# Substitutions in a minibinder against a Campylobacter acetyltransferase

The target was UDP-4-amino-4,6-dideoxy-beta-L-AltNAc O-acetyltransferase from Campylobacter.

Target sequence: MLVFKNFINLSLEEKKEILRQRNSSDVAKFCLKKYISLDEHLNFIESLKNDKTKLYMLVLKEEEMLGVISFSEIKEQEAFFGLYKISKEKMGTLLMQAMLDKGFKDLKLKNIKARVLKQNTKAIKLYEKFGFKTVAEEKEYLIIECKTGGGD

Starting binder sequence: SKAARKRLLKYMKRRATILLMERIDGKDDEDAFRLTYLIDQAIDIEEEDGDPEELQEIKDEMRAILRRLARSSNPEVRAVFRDLLEQHEAVVMQ

Computed backbone of the complex, before any changes:
Amino acid sequence: MLVFKNFINLSLEEKKEILRQRNSSDVAKFCLKKYISLDEHLNFIESLKNDKTKLYMLVLKEEEMLGVISFSEIKEQEAFFGLYKISKEKMGTLLMQAMLDKGFKDLKLKNIKARVLKQNTKAIKLYEKFGFKTVAEEKEYLIIECKTGGGD
Amino acid sequence: SKAARKRLLKYMKRRATILLMERIDGKDDEDAFRLTYLIDQAIDIEEEDGDPEELQEIKDEMRAILRRLARSSNPEVRAVFRDLLEQHEAVVMQ
């Protein structure tokens, strides 16, 4: 059973652990901004309390942190997603399904997008397995998209 | 050697992570977060035979952080990071 904790409800210890994982080489190298300071992280989380365009959640299974899923630029029918793994086990499929369920079923989105660095080939392959397709190519990024119910 | 530097960098990362987990002194937390990030960057650059100027800048920033932690108001933090600073000078800065 997965447990979802909104970032705004995390303890200080949970916020610190998430930041430690976010700044790790395995995660940070695939982010546009490489390093986030503790002050920046805490200020960001505080800002989420008043920002209806964002939703950031810690995902747990049996009290173990699996990863983070997020939605940003949320509009009535679409949002961009973010996702990074914390658990050492292969939980990418589980996290992707959880993200899609949150977006399509809970947020009622019709269209979920992401910006993914071209060098992040493992993530691109995973996203394609879940039905994401490239809809734009920038210099460093692909923009990928998955639509509910076949797209029309 | 690369092996010795990598072992010390991993050990320093573990000690900095313990500081964060134990909540010894909140004012040292920013330095500990930055240090763990820089350690990962240094390991990656050495393994990839990356830019030596970039690696040197990272080693210098790590030294500055270690010097601050070695002067922490927390005596346990001071003792640990005085020892790590000495090892950094001898092994990593080489």

All structures here were predicted, and every change in binding was computed from them rather than measured.

## His88→Phe

The first candidate, His88→Phe, had a neutral predicted effect. Position 88 lay in the binder's fourth helix, where neither ring kept any lasting contact with the target. The starting sequence remained the working design.

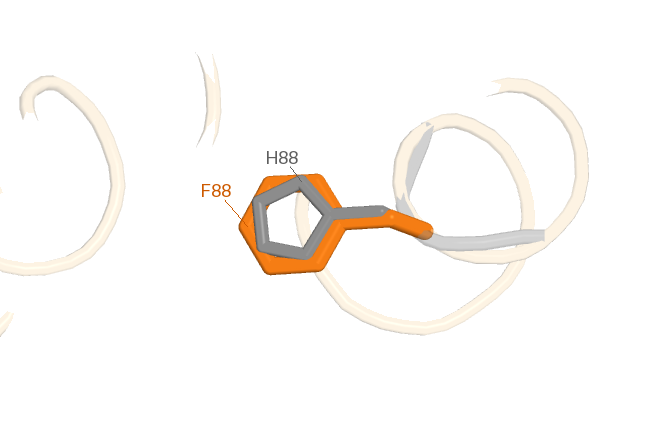
His88→Phe, with the old side chain gray and the new one orange; target residues, blue in close-ups, are too distant to appear here. These views use one predicted model apiece and draw its polar contacts as dashes; the text follows the consensus of the predictions, so the two can differ.

## Asp29→Tyr + Phe33→Val

The predicted effect of Asp29→Tyr + Phe33→Val was strongly negative. In the binder's second helix, Asp29 had formed a salt bridge with target Lys16, while Phe33 lay against target Lys16, Leu19, Arg20 and Leu38. This candidate could not be placed reliably on the target and was dropped. Losing the charge, shrinking the hydrophobic side chain, or both could have been responsible.

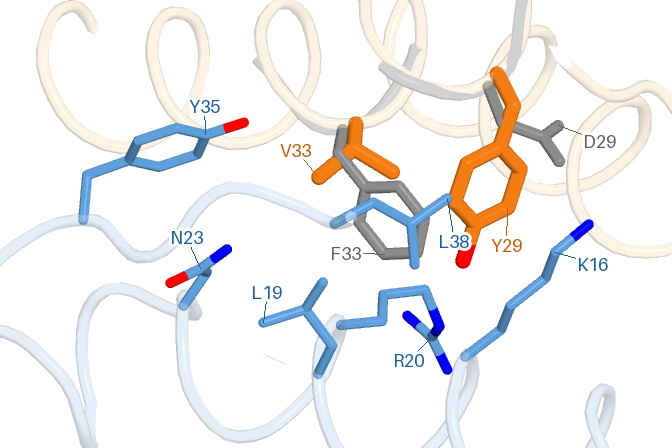
Asp29→Tyr + Phe33→Val, overlaid on the earlier pose, with target Lys16, Leu19, Arg20 and Leu38.

## Leu20→Tyr + Asp40→Thr

Leu20→Tyr + Asp40→Thr had a large negative predicted effect and was set aside. Leu20, in the binder's first helix, had only grazed target Lys16 and Arg20, whereas Asp40, in the second, had hydrogen-bonded to the backbone of target Ser25. No dependable binding arrangement emerged. Threonine may have been unable to keep that bond, or tyrosine's hydroxyl may have fitted poorly.

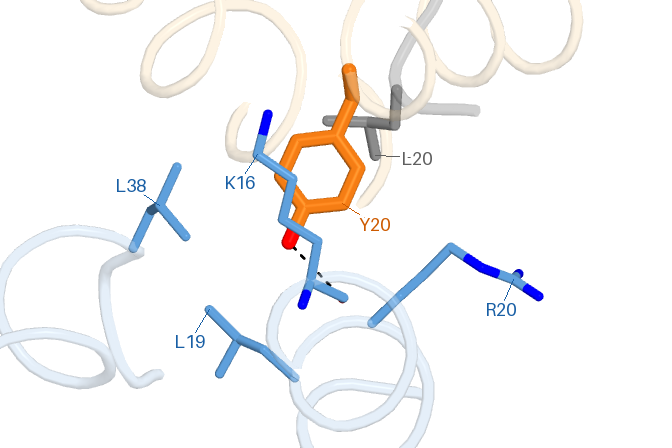
Leu20→Tyr beside target Lys16, Leu19, Arg20 and Leu38.

## Arg34→Ile + Asp44→Leu

For Arg34→Ile + Asp44→Leu, the predicted effect was sharply negative, and neither was kept. Along the second helix, binder Arg34 had rested against target Tyr35 and shared a backbone hydrogen bond with it, while binder Asp44 had hydrogen-bonded to target Ser25. Both replacements lacked polar side-chain groups, but the candidate's position on the target was too uncertain to show what they did instead.

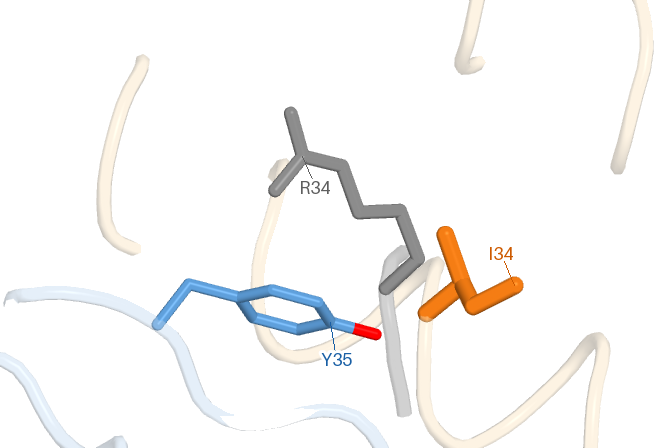
Arg34→Ile next to target Tyr35.

## Tyr37→Ile

On its own, Tyr37→Ile produced a strongly negative predicted effect. From the middle of the binder's second helix, the tyrosine had covered target Asn23, Lys34 and Tyr35. Without it, no convincing complex was predicted, suggesting that a short, branched side chain could not replace a broad aromatic ring against this largely loop-built surface. The working design kept Tyr37.

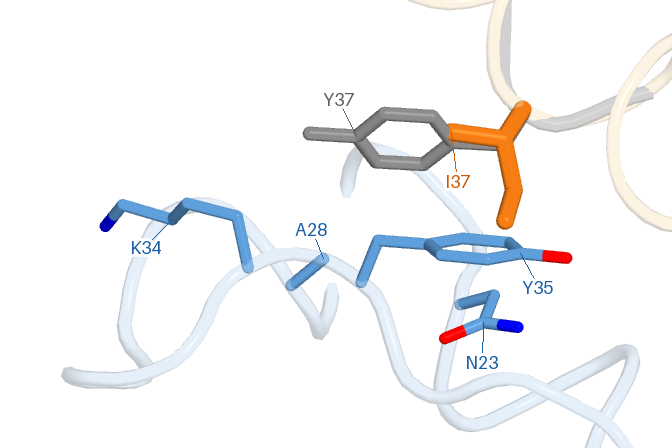
Tyr37→Ile, superimposed on the earlier pose, with target Asn23, Ala28, Lys34 and Tyr35.

## Asp29→Pro

Asp29→Pro was neutral in its predicted effect and was not adopted. Proline gave up the salt bridge to target Lys16 and only brushed target Leu38. Binder Thr17 also left target Arg20, but target Lys16 gained a backbone hydrogen bond with binder Leu20 and packing from binder Met21. Those gains may have compensated, and proline is often tolerated near the start of a helix. The salt bridge appeared dispensable.

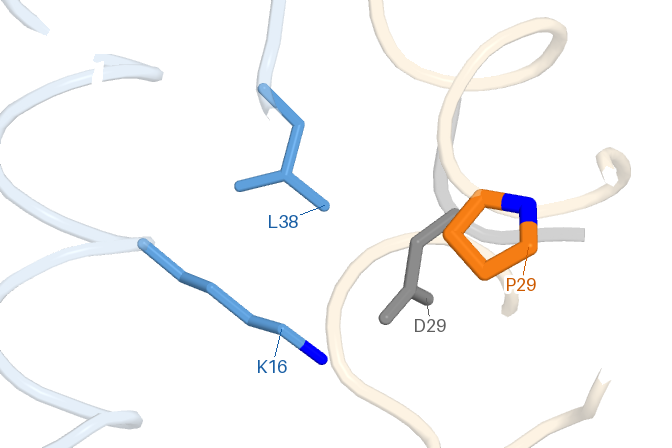
Asp29→Pro with target Lys16 and Leu38.

## Glu22→Arg + Thr36→Glu

The predicted effect of Glu22→Arg + Thr36→Glu was positive. Position 22, in a binder loop, had no persistent target contact before or after. In the second helix, however, Glu36 formed a salt bridge with target Arg20, where threonine had found no partner. That arginine also gained a hydrogen bond with binder Thr17 and packing from binder Leu20.

The longer, acidic side chain plausibly held the arginine where the first helix could meet it, although the pairing left each substitution's share unresolved. Both entered the working design.

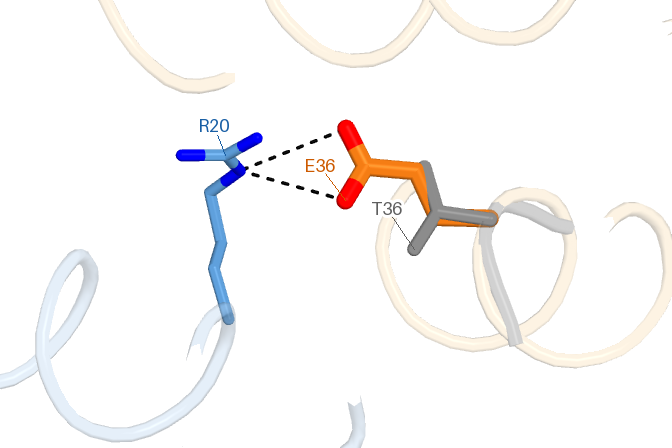
Thr36→Glu alongside target Arg20.

## Thr17→Val

Thr17→Val came out with an essentially neutral predicted effect. Valine, similar in shape to threonine but lacking its hydroxyl, preserved the first helix's packing against target Arg20 and lost the hydrogen bond. Binder Asp40 also lost its bond to the backbone of target Ser25. Neither bond seemed essential in this setting, and Thr17 stayed.

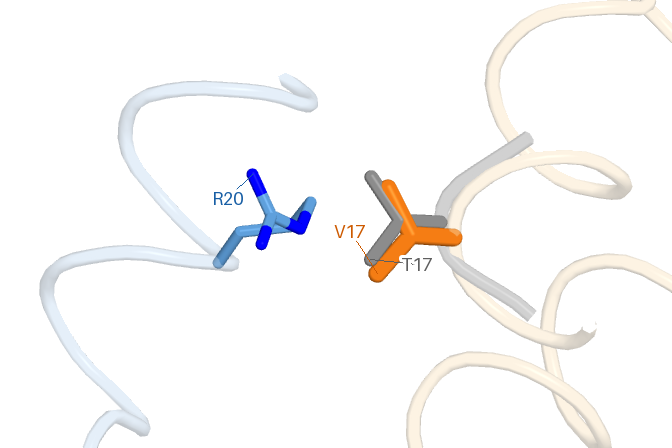
Thr17→Val beside target Arg20.

## Glu30→Tyr + Glu36→Trp

Together, Glu30→Tyr + Glu36→Trp had a heavily negative predicted effect. Binder Glu30 had hydrogen-bonded to the backbone of target Leu38 and Asp39, and binder Glu36 had paired with target Arg20. With bulky aromatics replacing both carboxylates, the candidate had no well-defined place on the target and was discarded. Lost polar contacts and crowding were both possible causes.

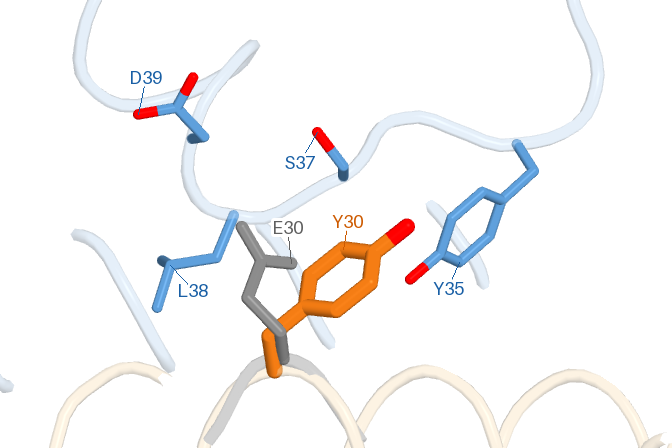
Glu30→Tyr, laid over the earlier pose, with target Tyr35, Ser37, Leu38 and Asp39.

## Thr17→Ser + Glu30→Val

A strongly negative predicted effect ruled out Thr17→Ser + Glu30→Val. Binder Ser17 still hydrogen-bonded to target Arg20 but no longer packed against it. Binder Val30 still touched target Leu38 but could not bond to the backbone there or at Asp39. Since a carboxylate suits exposed backbone amides, that loss seemed the likelier cause, though it was not tested alone.

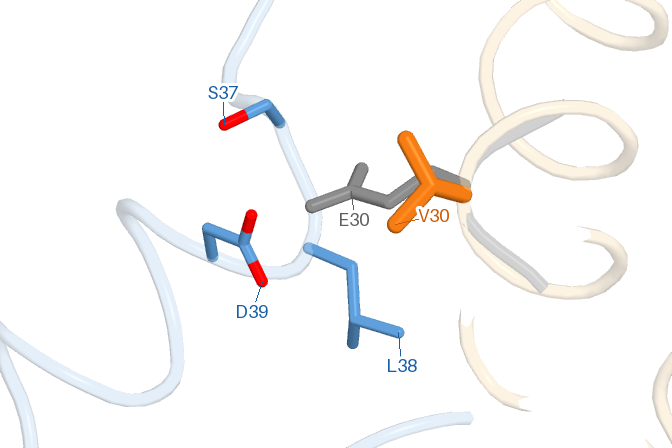
Glu30→Val near target Ser37, Leu38 and Asp39.

## Phe33→Ile

With Phe33→Ile, the predicted effect was positive. The binder's ring had spread across target Lys16, Leu19, Arg20 and Leu38, whereas isoleucine settled against target Leu19 and Tyr35. A more compact hydrophobic side chain may have let the second helix sit more comfortably, though the contacts alone did not explain the gain. Ile33 was carried forward.

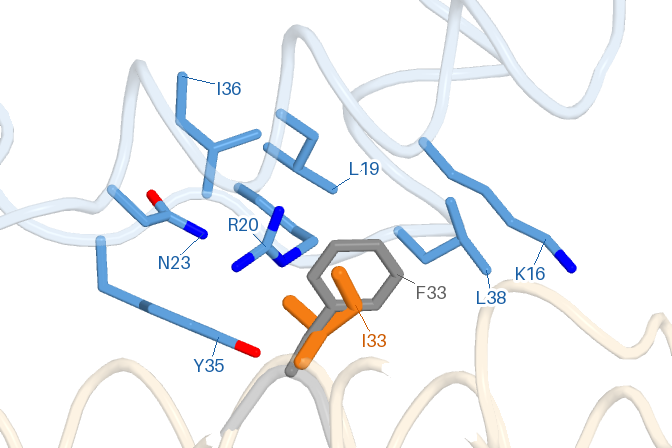
Phe33→Ile among target Lys16, Leu19, Arg20, Tyr35 and Leu38.

## Ile24→Glu + Glu36→Gln

Ile24→Glu + Glu36→Gln gave a negative predicted effect and was not retained. Binder loop position 24 made no stable target contact with either side chain. Binder Gln36 still lay against target Arg20 but, being uncharged, lost the salt bridge, and binder Thr17 and Leu20 lost their hold on the same arginine. This pointed toward position 36 without excluding a cost from the loop substitution.

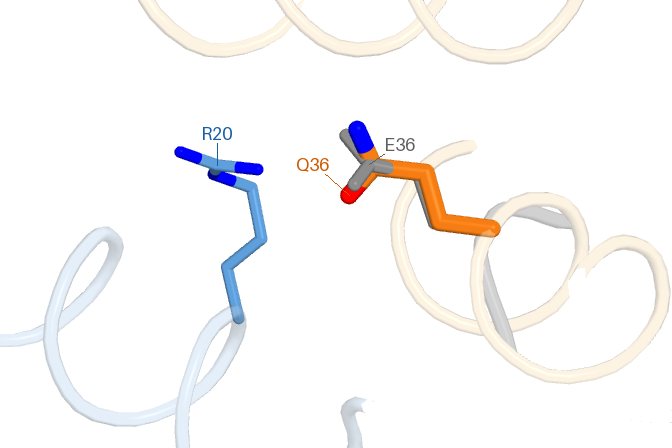
Glu36→Gln with target Arg20.

## Glu36→Asp + Asp44→Leu

The predicted effect was neutral for Glu36→Asp + Asp44→Leu, leaving the working design unchanged. Though shorter, binder Asp36 kept both the packing and the salt bridge with target Arg20, which now also lay near the like-charged binder Lys13. Binder Leu44 exchanged a hydrogen bond to target Ser25 for simple packing. Its tolerance here suggested that Arg34→Ile had been the more damaging half of the earlier pair.

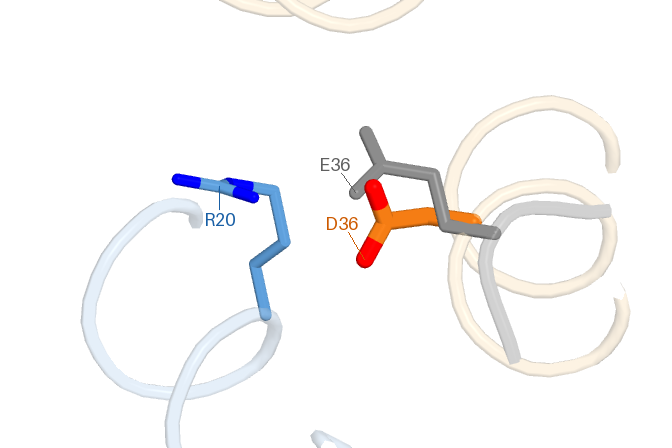
Glu36→Asp next to target Arg20.

## Leu20→Glu

Leu20→Glu had a strongly negative predicted effect. The binder's leucine had packed against target Arg20 and shared a backbone hydrogen bond with target Lys16. Glutamate hardly reached either, and binder Thr17 lost its bond to the arginine. Despite their positive tips, lysine and arginine have long hydrocarbon stems, which were probably what this position faced. The candidate was dropped.

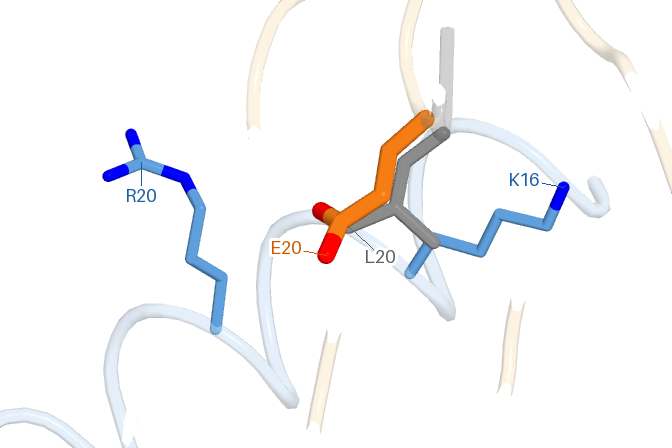
Leu20→Glu near target Lys16 and Arg20.

## Leu20→Phe

Leu20→Phe had a positive predicted effect and joined the working design. Phenylalanine kept the backbone hydrogen bond with target Lys16 and packed across target Lys16, Arg20 and Leu38. Binder Met21 gained contact with target Glu13 and Arg20, and binder Ile33 traded target Tyr35 for Arg20. A salt bridge between binder Arg23 and target Glu13 was lost, but the broader nonpolar packing apparently outweighed it.

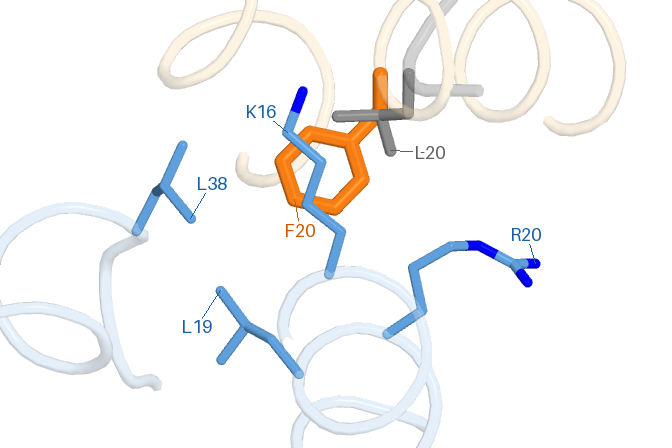
Leu20→Phe with target Lys16, Leu19, Arg20 and Leu38.

## Phe20→Glu + Glu30→Ala

The candidate carrying Phe20→Glu + Glu30→Ala showed a large negative predicted effect and went no further. It removed both the ring that covered target Lys16, Arg20 and Leu38 and the carboxylate that held the backbone of target Leu38 and Asp39. The resulting complex was too uncertain to interpret. Glutamate at binder position 20 had already been costly alone, so the added cost of alanine remained unknown.

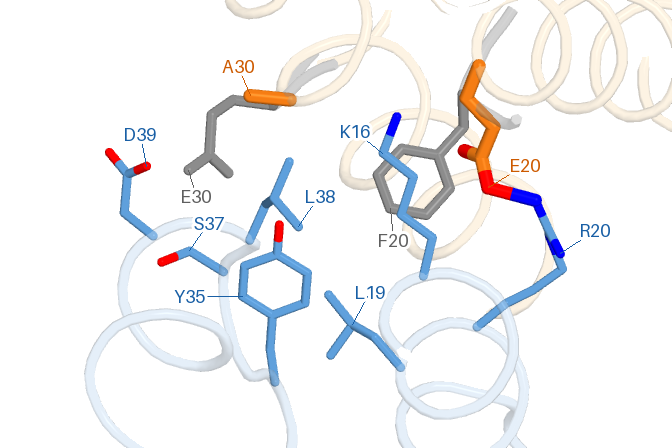
Phe20→Glu + Glu30→Ala with target Lys16, Arg20, Leu38, Asp39 and their neighbors.

## Glu36→Gln

Made alone, Glu36→Gln was negative in its predicted effect, so Glu36 stayed. Glutamine again touched target Arg20 without a salt bridge. The arginine also lost its hydrogen bond with binder Thr17 and its packing with binder Phe20 and Met21. Because glutamine and glutamate are nearly the same size, the comparison suggested that the charge helped organize these contacts.

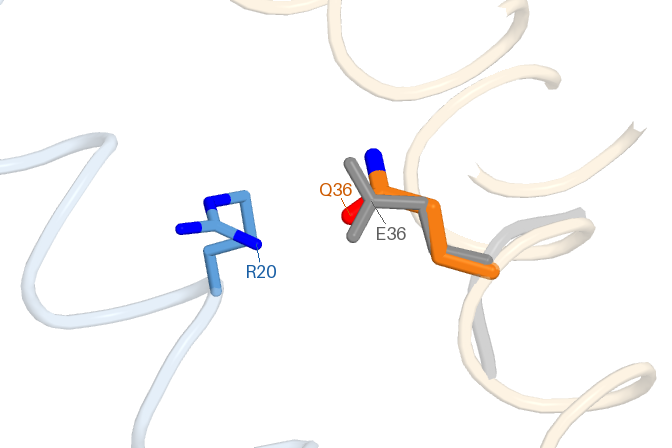
Glu36→Gln beside target Arg20.

## Arg23→His + Glu36→Gly

Arg23→His + Glu36→Gly had a roughly neutral predicted effect and was not taken forward. Binder Gly36 offered target Arg20 neither packing nor a salt bridge, and binder Met21 lost contact with that arginine too. In the binder's loop, however, Arg23 had only skimmed target Leu12, whereas His23 packed against target Leu12 and Lys16 and hydrogen-bonded to the lysine. These contacts may have offset the loss, but neither substitution was tried separately.

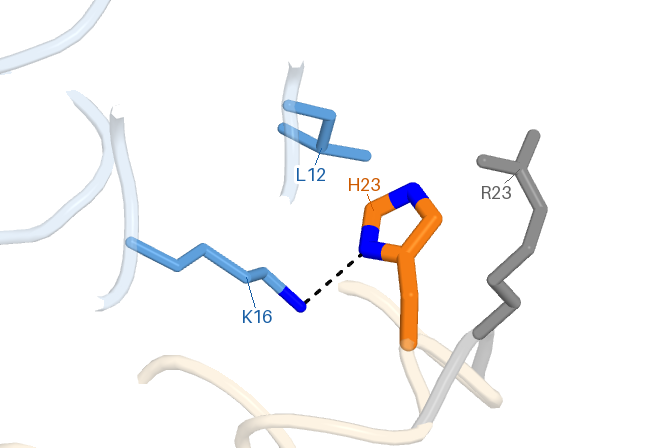
Arg23→His with target Leu12 and Lys16.

## Leu20→Phe + Glu22→Arg + Phe33→Ile + Thr36→Glu

The best design overall was the working design reached with Leu20→Phe, which also carried Glu22→Arg, Phe33→Ile and Thr36→Glu. Relative to the start, the combined predicted effect was strongly positive, and the interface was modelled with confidence.

Final binder sequence: SKAARKRLLKYMKRRATILFMRRIDGKDDEDAIRLEYLIDQAIDIEEEDGDPEELQEIKDEMRAILRRLARSSNPEVRAVFRDLLEQHEAVVMQ

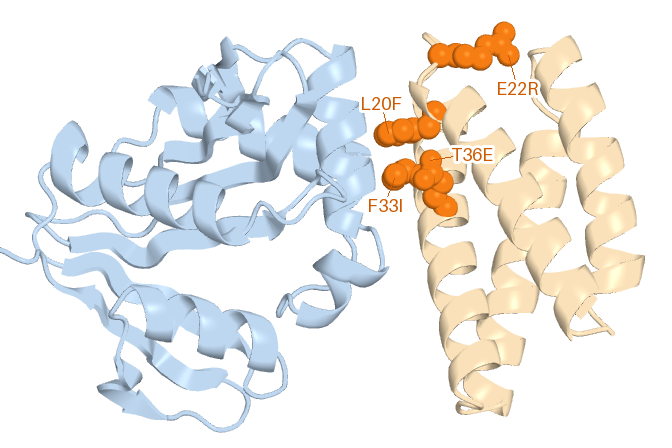
The whole final complex, with the target pale blue, the binder pale orange and the side chains that differ from the start as orange spheres.

## What the predictions favored

The binder's second helix carried most of the interface, with the first helix closing over target Lys16 and Arg20. Around those basic residues, the predictions favored nonpolar packing: phenylalanine at binder position 20, supported by Met21 and by threonine or valine at 17. At binder position 33, isoleucine was preferred to phenylalanine against target Leu19. An acid suited binder position 36, where glutamate or aspartate paired with target Arg20. Glutamine fared worse there, and glycine broke even in a candidate that also carried His23.

Elsewhere on the second helix, the predictions favored keeping Tyr37 against target Asn23, Lys34 and Tyr35. They also supported binder Glu30 at the backbone of target Leu38 and Asp39, and binder Arg34 against target Tyr35, although that evidence came only from paired substitutions. Binder positions 29 and 44 appeared more permissive, and the importance of Asp40 remained unsettled.

The clearest things to avoid in the binder were replacing the ring of Tyr37 with isoleucine, neutralizing position 36 without a compensating contact, and putting an acid at position 20 merely because positive charges lay nearby.